User: The target is the SEC-C domain-containing protein from an Anaerolineae bacterium, possibly just one domain of it.

Target sequence: MMKISPNAPCPCGRGLKYKKCCGALHRGQPAVTPEDLMRSRYSAYALKNVAYIMKTTHPLSPHYQANPAAWEAQLKIFCDTTRFEKLNVLSTQKGSTPDEGYVTYRATMFQGTRDISSTERSLFRRLQGRWLYVEGK

Starting minibinder, 94 residues: DEDEEELREFENLLLEVREVFYEAKDIDDPELLKLKERLERAFEEFAKLAREWLRKLRKGEEFSPEELRKLMKSFRKLMSVFRRFARALEEFRQ

This is the structural model for those sequences.
Amino acid sequence: MMKISPNAPCPCGRGLKYKKCCGALHRGQPAVTPEDLMRSRYSAYALKNVAYIMKTTHPLSPHYQANPAAWEAQLKIFCDTTRFEKLNVLSTQKGSTPDEGYVTYRATMFQGTRDISSTERSLFRRLQGRWLYVEGK
Amino acid sequence: DEDEEELREFENLLLEVREVFYEAKDIDDPELLKLKERLERAFEEFAKLAREWLRKLRKGEEFSPEELRKLMKSFRKLMSVFRRFARALEEFRQ
Repeated sequence: MMKISPNAPCPCGRGLKYKKCCGALHRGQPAVTPEDLMRSRYSAYALKNVAYIMKTTHPLSPHYQANPAAWEAQLKIFCDTTRFEKLNVLSTQKGSTPDEGYVTYRATMFQGTRDISSTERSLFRRLQGRWLYVEGK
Repeated sequence: DEDEEELREFENLLLEVREVFYEAKDIDDPELLKLKERLERAFEEFAKLAREWLRKLRKGEEFSPEELRKLMKSFRKLMSVFRRFARALEEFRQ
């Protein structure tokens, strides 16, 4: 994980200091909403906090891997080769229960000069009091 | 509703399996490794069917009785293999 000043702007772009934004979630505070979790996962990618990405991935996610060493190695490569420029949250939607929700967002990202920016509508589910990322479209 | 209760049951087992994968990441005992590989295969088989079920539920589509039988069989197999591995892991550490 990259070191970041607690007083630096949070990578998620909400306009708060890291320590008062995604930093609290990275230190163990549970996300209150799917949007908070999604922003904290974006910041984790930007800071190469691979453990947080793995910990907050739902076991039914297509991205979930049973072999943690291989999964960690793949995530490290992705984080090391990707520049995370900007996050725009476009909308949030409630799911069919209070423990399900959706966030639509656009991440502006580059690998070298290649623009790999994407827009995703992501599903989140709350399991044992904690929001987890399930999948995106 | 019944589908949400079933999904919760699946999720609870999967969290237990995830914890065991983490606890067993550095194991090098040959017999435990064989059981761990069986658990990984059972997990992958169940997770594939459960993801398809979840996608259909969100679209308002239903699994056929045959699809449900396969899903439930894979869930029971995962539960059985998980219990064997968890017990073996506990005994190894004594």

How does this design sit on the target?

Expert: Its first two helices form the interface. On helix 1, E4 and E11 make salt bridges with the target's R125, and R8 with D99, while L14 and L15 cover the target's P59, L60 and L127. Helix 2 lies along the target's loop from L60 to A66, and its R55 and R58 pair with target E135. All structures and binding outcomes here come from computation, not measurement.

User: What does L7D+R51Y do? Binder L7 rests on target R125, and R51 on target L60 and P62.

Expert: Predicted binding is greatly reduced, and the variant has no reliable pose. Lost packing at either site could be responsible, but the replacements cannot be separated.

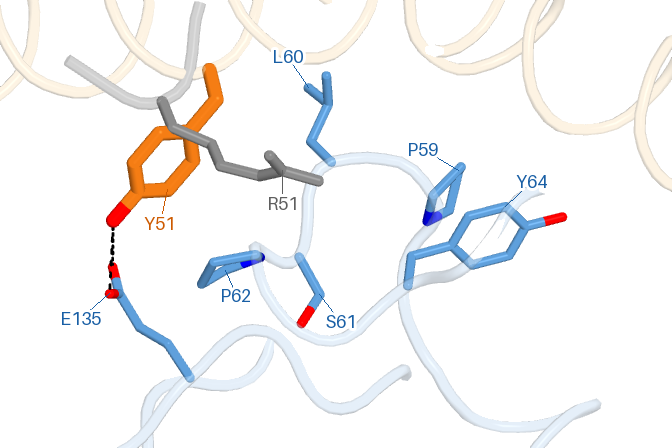
R51Y near target L60 and P62, with the old side chain gray, the new one orange and target residues blue. In every panel, a dashed line is a polar contact in that particular model; the text counts only contacts that most of the models share.

User: And E62K? That binder loop residue has no lasting contact with the target.

Expert: It is superior by the score and becomes the current lead. The lysine makes no steady contact either, so contacts do not explain the gain, though the charge reversal might act indirectly.

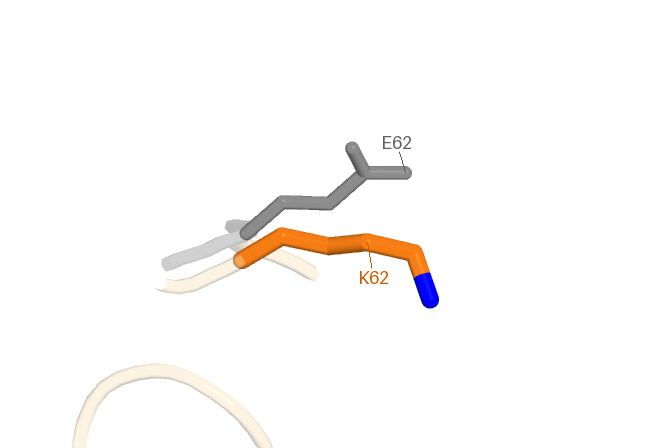
E62K, with no target residue near enough to draw.

User: How about E4R+E40Q? Binder E4 touches target T97 and pairs with R125, while E40 grazes target A66 and N67.

Expert: The pair is expected to hurt. R4 keeps T97 but loses the salt bridge, and Q40 rests on A66 and hydrogen-bonds to its backbone. The lost charge pairing may contribute, although neither replacement is isolated.

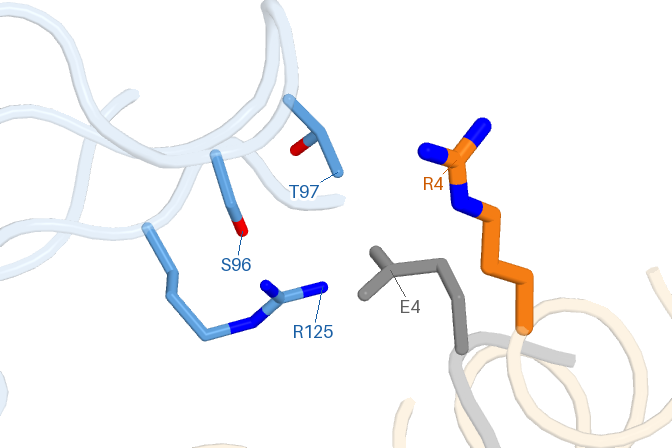
E4R beside target S96, T97 and R125.

User: Binder A50 sits against target L60. What happens with A50L?

Expert: Predicted binding is essentially unchanged. Leucine meets the same L60, so extra bulk apparently adds little. The current lead still carries only E62K.

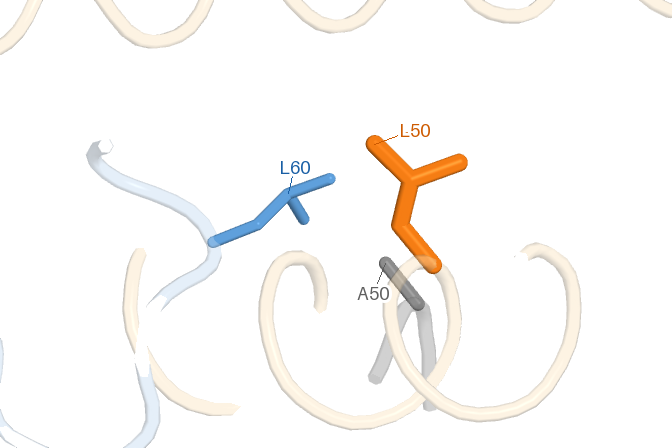
A50L beside target L60.

User: What about Y22E+I27V? Binder Y22 lies on target M54 and P68, and I27 has no steady partner.

Expert: The variant is about level with the current lead. E22 only brushes P68, and V27 stays off the target, which suggests that the tyrosine's packing is dispensable.

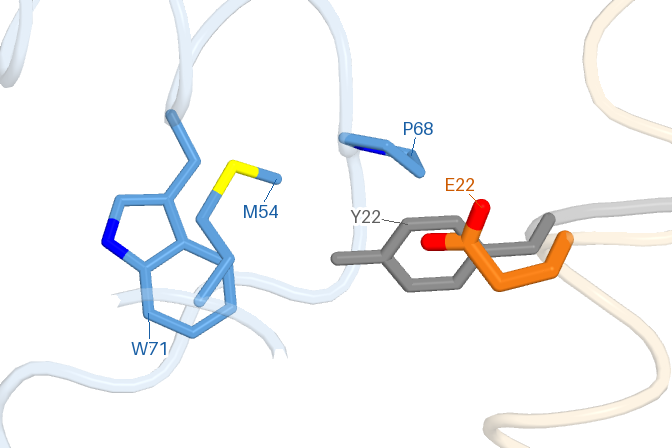
Y22E near target M54, P68 and W71.

User: And F21M, where the binder's phenylalanine leans on target A66?

Expert: It makes little predicted difference. Methionine settles on target P68 instead. Binder K25 gains a salt bridge to target E72 while binder R55 loses its bridge to E135, so the changes may offset each other.

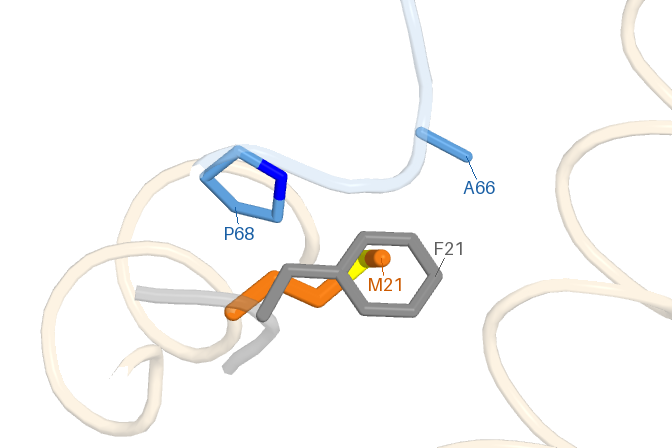
F21M near target A66 and P68.

User: How does E4R+F82Y fare? Binder E4 has its contacts with target T97 and R125, and F82, on helix 3, has no steady ones.

Expert: It is inferior by the score. R4 again gives up the R125 bridge, and Y82 stays clear of the target. The shared replacement makes E4R a suspect in this lead, without proving it responsible.

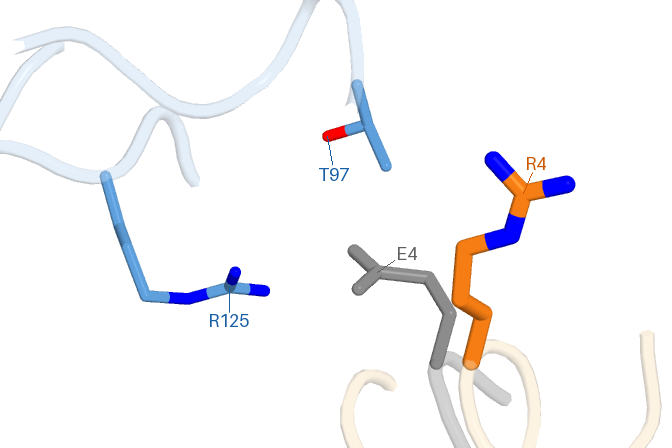
E4R beside target T97 and R125.

User: What of L15I+Y22V? Binder L15 touches target P59, L127 and Q128, and Y22 touches target M54 and P68.

Expert: Predicted binding stays about the same. I15 keeps P59 and L127 but not Q128, and V22 loses the tyrosine's contacts. Either leucine or isoleucine seems able to cover this nonpolar patch.

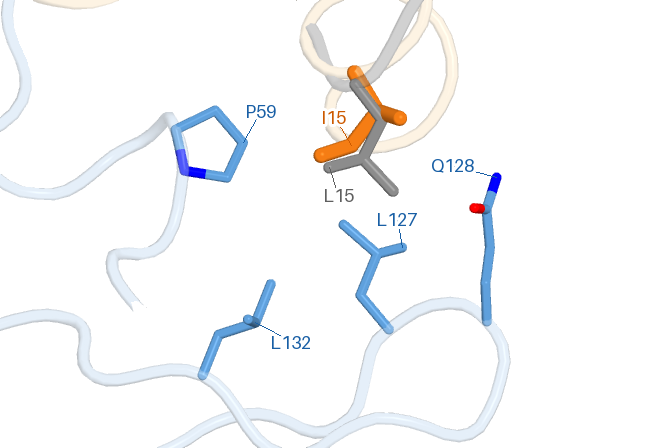
L15I among target P59, L127, Q128 and L132.

User: In the current lead, binder R58 lies against target L123. What does R58D do?

Expert: It is expected to hurt severely. Aspartate holds no steady contact. It is probably too short to reach L123, and it brings negative charge toward target E135, a region better suited to a long, positive side chain.

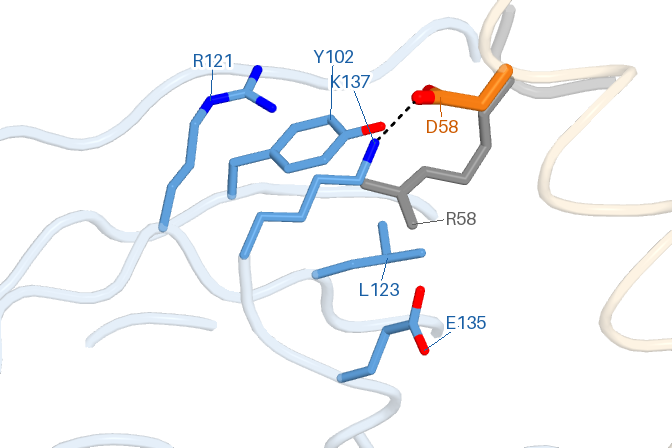
R58D near target Y102, L123 and E135.

User: And E40H+R55G? Binder E40 skims target A66 and N67, while R55 forms a salt bridge with target E135.

Expert: Predicted binding is reduced. H40 hardly reaches A66, and G55 loses the bridge. Glycine also tends to destabilize helices, so position 55 is a plausible cause, though not an isolated one.

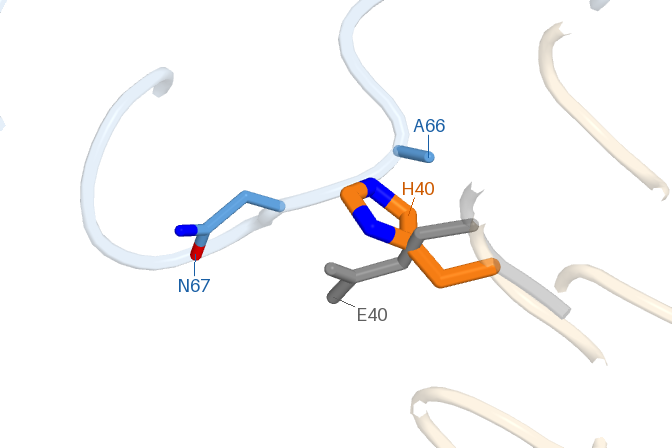
E40H near target A66 and N67.

User: What about R18A+D26Y? Binder R18 hydrogen-bonds to the backbone of target K55 and lies on Y64, and D26 has no steady partner.

Expert: Predicted binding is improved, and both replacements join E62K in the current lead. A18 keeps Y64 without the hydrogen bond, and Y26 makes no lasting contact. Binder K25 now meets target P68 and E72, and E40 rests on target A66. A smaller residue at 18 may let this end settle closer, but D26Y could also contribute.

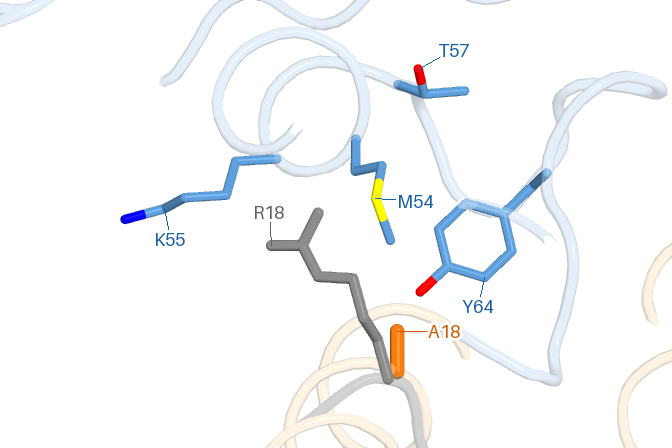
R18A near target M54, K55, T57 and Y64.

User: Binder A50 now only grazes target L60. How does A50L do here?

Expert: The score is again about even. Leucine makes fuller contact with L60, but that evidently brings no net benefit.

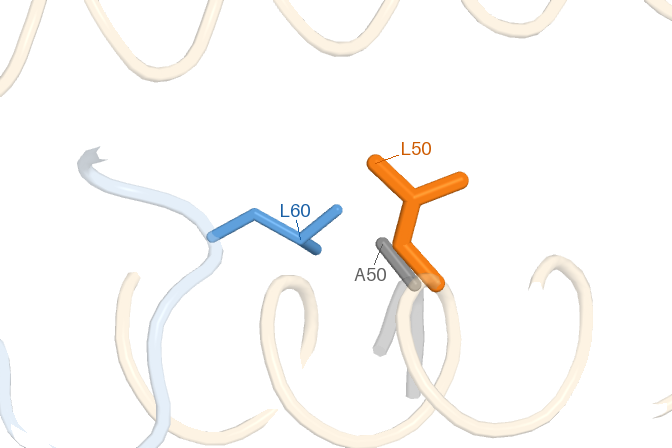
A50L next to target L60.

User: And A50R+R55K, starting from that same light contact with target L60 and binder R55's bridge to target E135?

Expert: This variant is far inferior by the score. R50 lies on L60, K55 makes no steady contact, and binder E4 and L7 lose their packing on target T97 and R125. A charge beside nonpolar L60 may be costly, as may lysine's shorter reach.

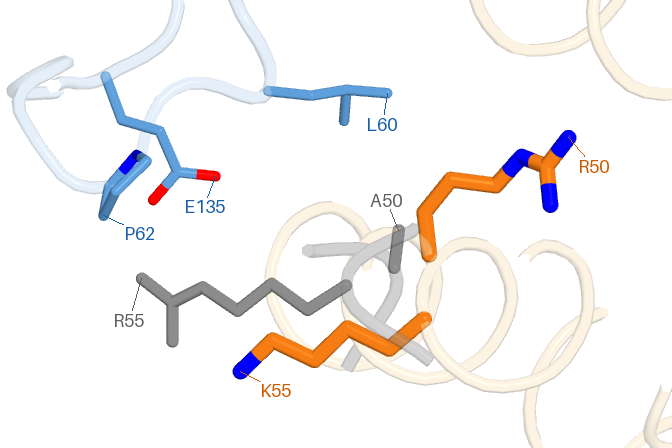
A50R+R55K near target L60, P62 and E135.

User: What does L14A+E40Q do? Binder L14 covers target P59 and L60, and E40 rests on target A66.

Expert: The pair is expected to help, and both replacements enter the current lead. A14 still touches P59 and L60, while Q40 adds a hydrogen bond to the A66 backbone. Binder E19 also gains a bridge to target R130. Alanine may allow a closer fit, and glutamine can donate a hydrogen bond where glutamate cannot. Neither earns the credit alone, and E40Q also appears in an inferior variant with E4R.

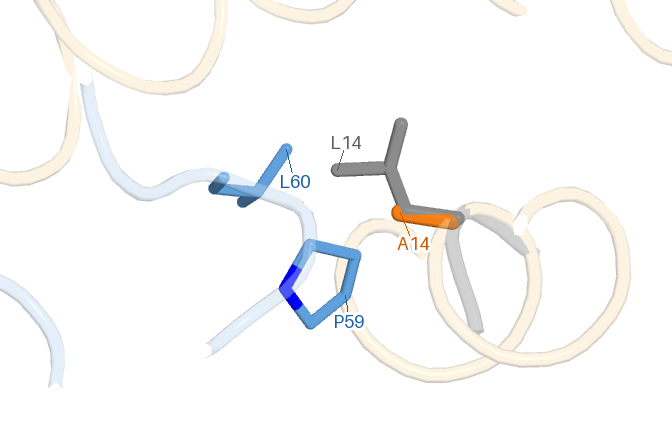
L14A beside target P59 and L60.

User: How about E11T+L54F? Binder E11 hydrogen-bonds to target H58, touches L127 and pairs with R125, while binder L54 brushes target L123 and R125.

Expert: Predicted binding is reduced. T11 still touches H58 and L127 but loses both polar bonds, and F54 only skims R125. The salt bridges of binder E4 and R8 disappear too. Threonine, short and neutral, probably cannot sustain this network, though L54F may share the blame.

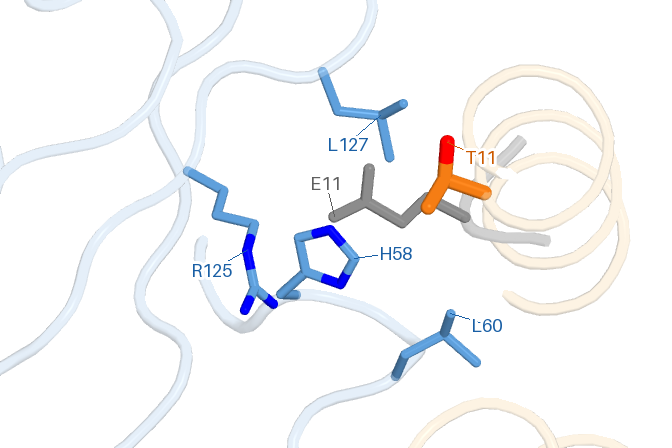
E11T among target H58, L60, R125 and L127.

User: And F21L+R41E? Binder F21 now touches target A66 and P68, and R41 has no steady partner.

Expert: The variant roughly ties with the current lead. L21 keeps only A66, and E41 stays off the target. Binder F43 and E44 gain contact with A66, perhaps compensating for the lost ring.

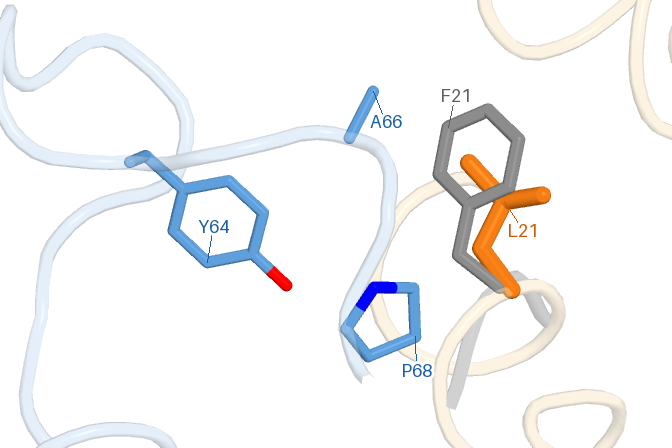
F21L near target Y64, A66 and P68.

User: What happens with E4R+M72Q? Binder E4 still meets target T97 and R125, while binder M72 makes no lasting contact.

Expert: Predicted binding is about unchanged. R4 loses the R125 bridge as before, and Q72 stays away from the target. Binder R58 switches its salt bridge from target E100 to E135. Any cost of E4R therefore seems to depend on the rest of the design.

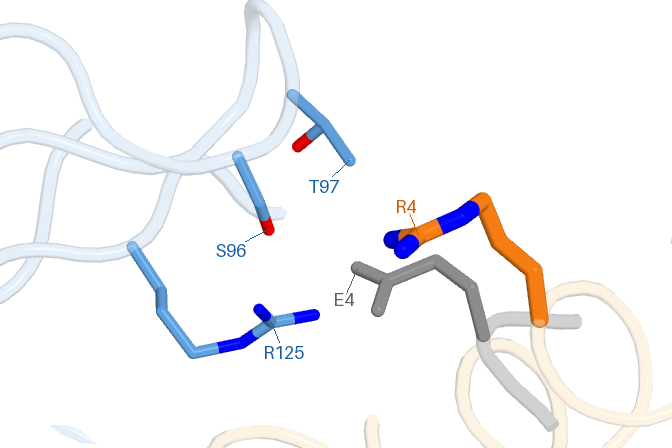
E4R near target S96, T97 and R125.

User: What about L7E+K25V? Binder L7 rests on target R125, and K25 touches target P68 and A69 and pairs with E72.

Expert: It is inferior by the score. E7 forms a salt bridge with R125, but binder E4 loses its own, and V25 keeps only P68. One bridge seems merely to displace another while the E72 pairing is lost, though either replacement could cause the decline.

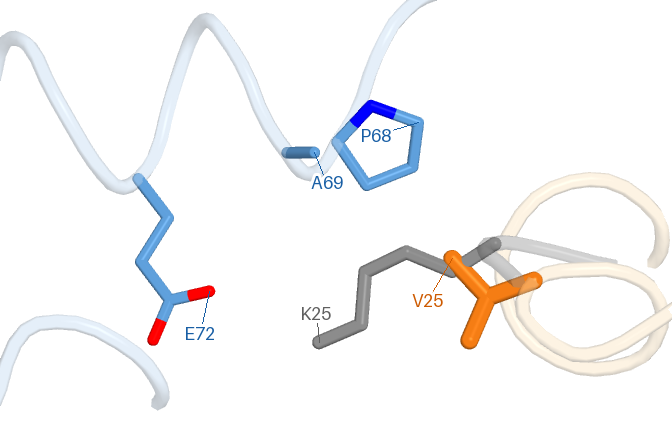
K25V near target P68, A69 and E72.

User: And F21L+E91A? Binder F21 lies on target A66 and P68, and E91 has no steady contact.

Expert: Predicted binding holds about steady. L21 again keeps A66 as binder F43 and E44 join it there, and A91 stays off the target. An aromatic ring appears unnecessary at 21.

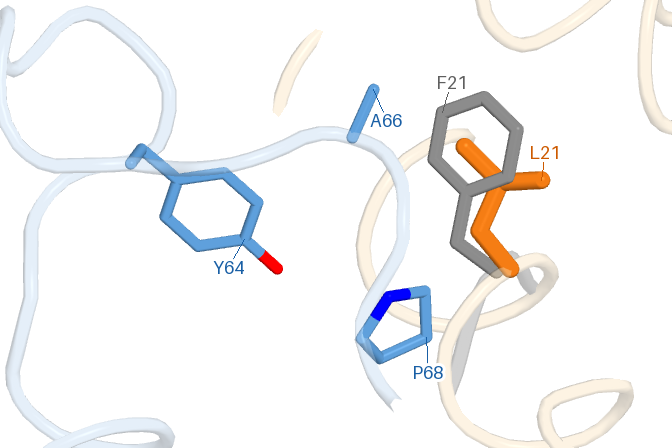
F21L beside target Y64, A66 and P68.

User: Which design is best overall?

Expert: The one carrying L14A+A18's parent replacement R18A, together with D26Y+E40Q+E62K. It is far superior to the start by the score, and its modelled interface is confident.

Final sequence: DEDEEELREFENLALEVAEVFYEAKYIDDPELLKLKERLQRAFEEFAKLAREWLRKLRKGEKFSPEELRKLMKSFRKLMSVFRRFARALEEFRQ

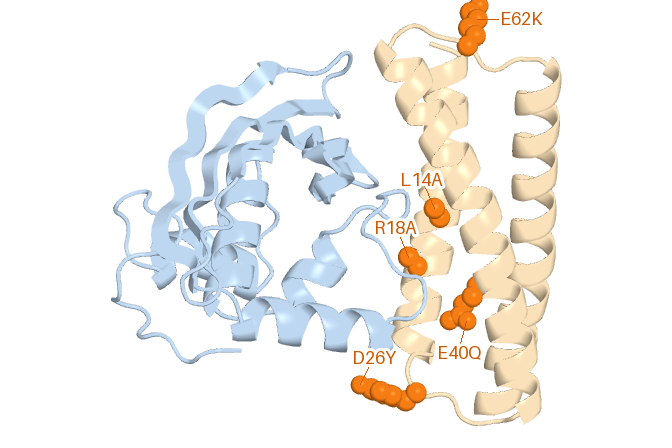
The final complex, with the target pale blue, the binder pale orange and side chains that differ from the start as orange spheres.

User: What does this target want from a binder?

Expert: The predictions favor long, positive side chains facing the target's E100 and E135. The clearest case is arginine at binder position 58, with arginine at 55 supported less directly. They also favor glutamate at 11 for target H58 and R125, backed by leucine at 7 and, less consistently, glutamate at 4.

Along the target's P59, L60 and Y64, alanine suffices at binder positions 14, 18 and 50, while leucine or isoleucine at 15 covers target L127. The best design also has glutamine at 40 for the target's A66 backbone, lysine at 25 for target E72 and arginine at 51 against P62. Lysine at 62 is favored for reasons the contacts leave unexplained. Position 21 accepts several nonpolar residues, and 22 is permissive.

The predictions argue most directly against aspartate at 58. On evidence from paired replacements only, they also disfavor acids at 7, threonine at 11, valine at 25, arginine at 50, tyrosine at 51, and glycine or lysine at 55.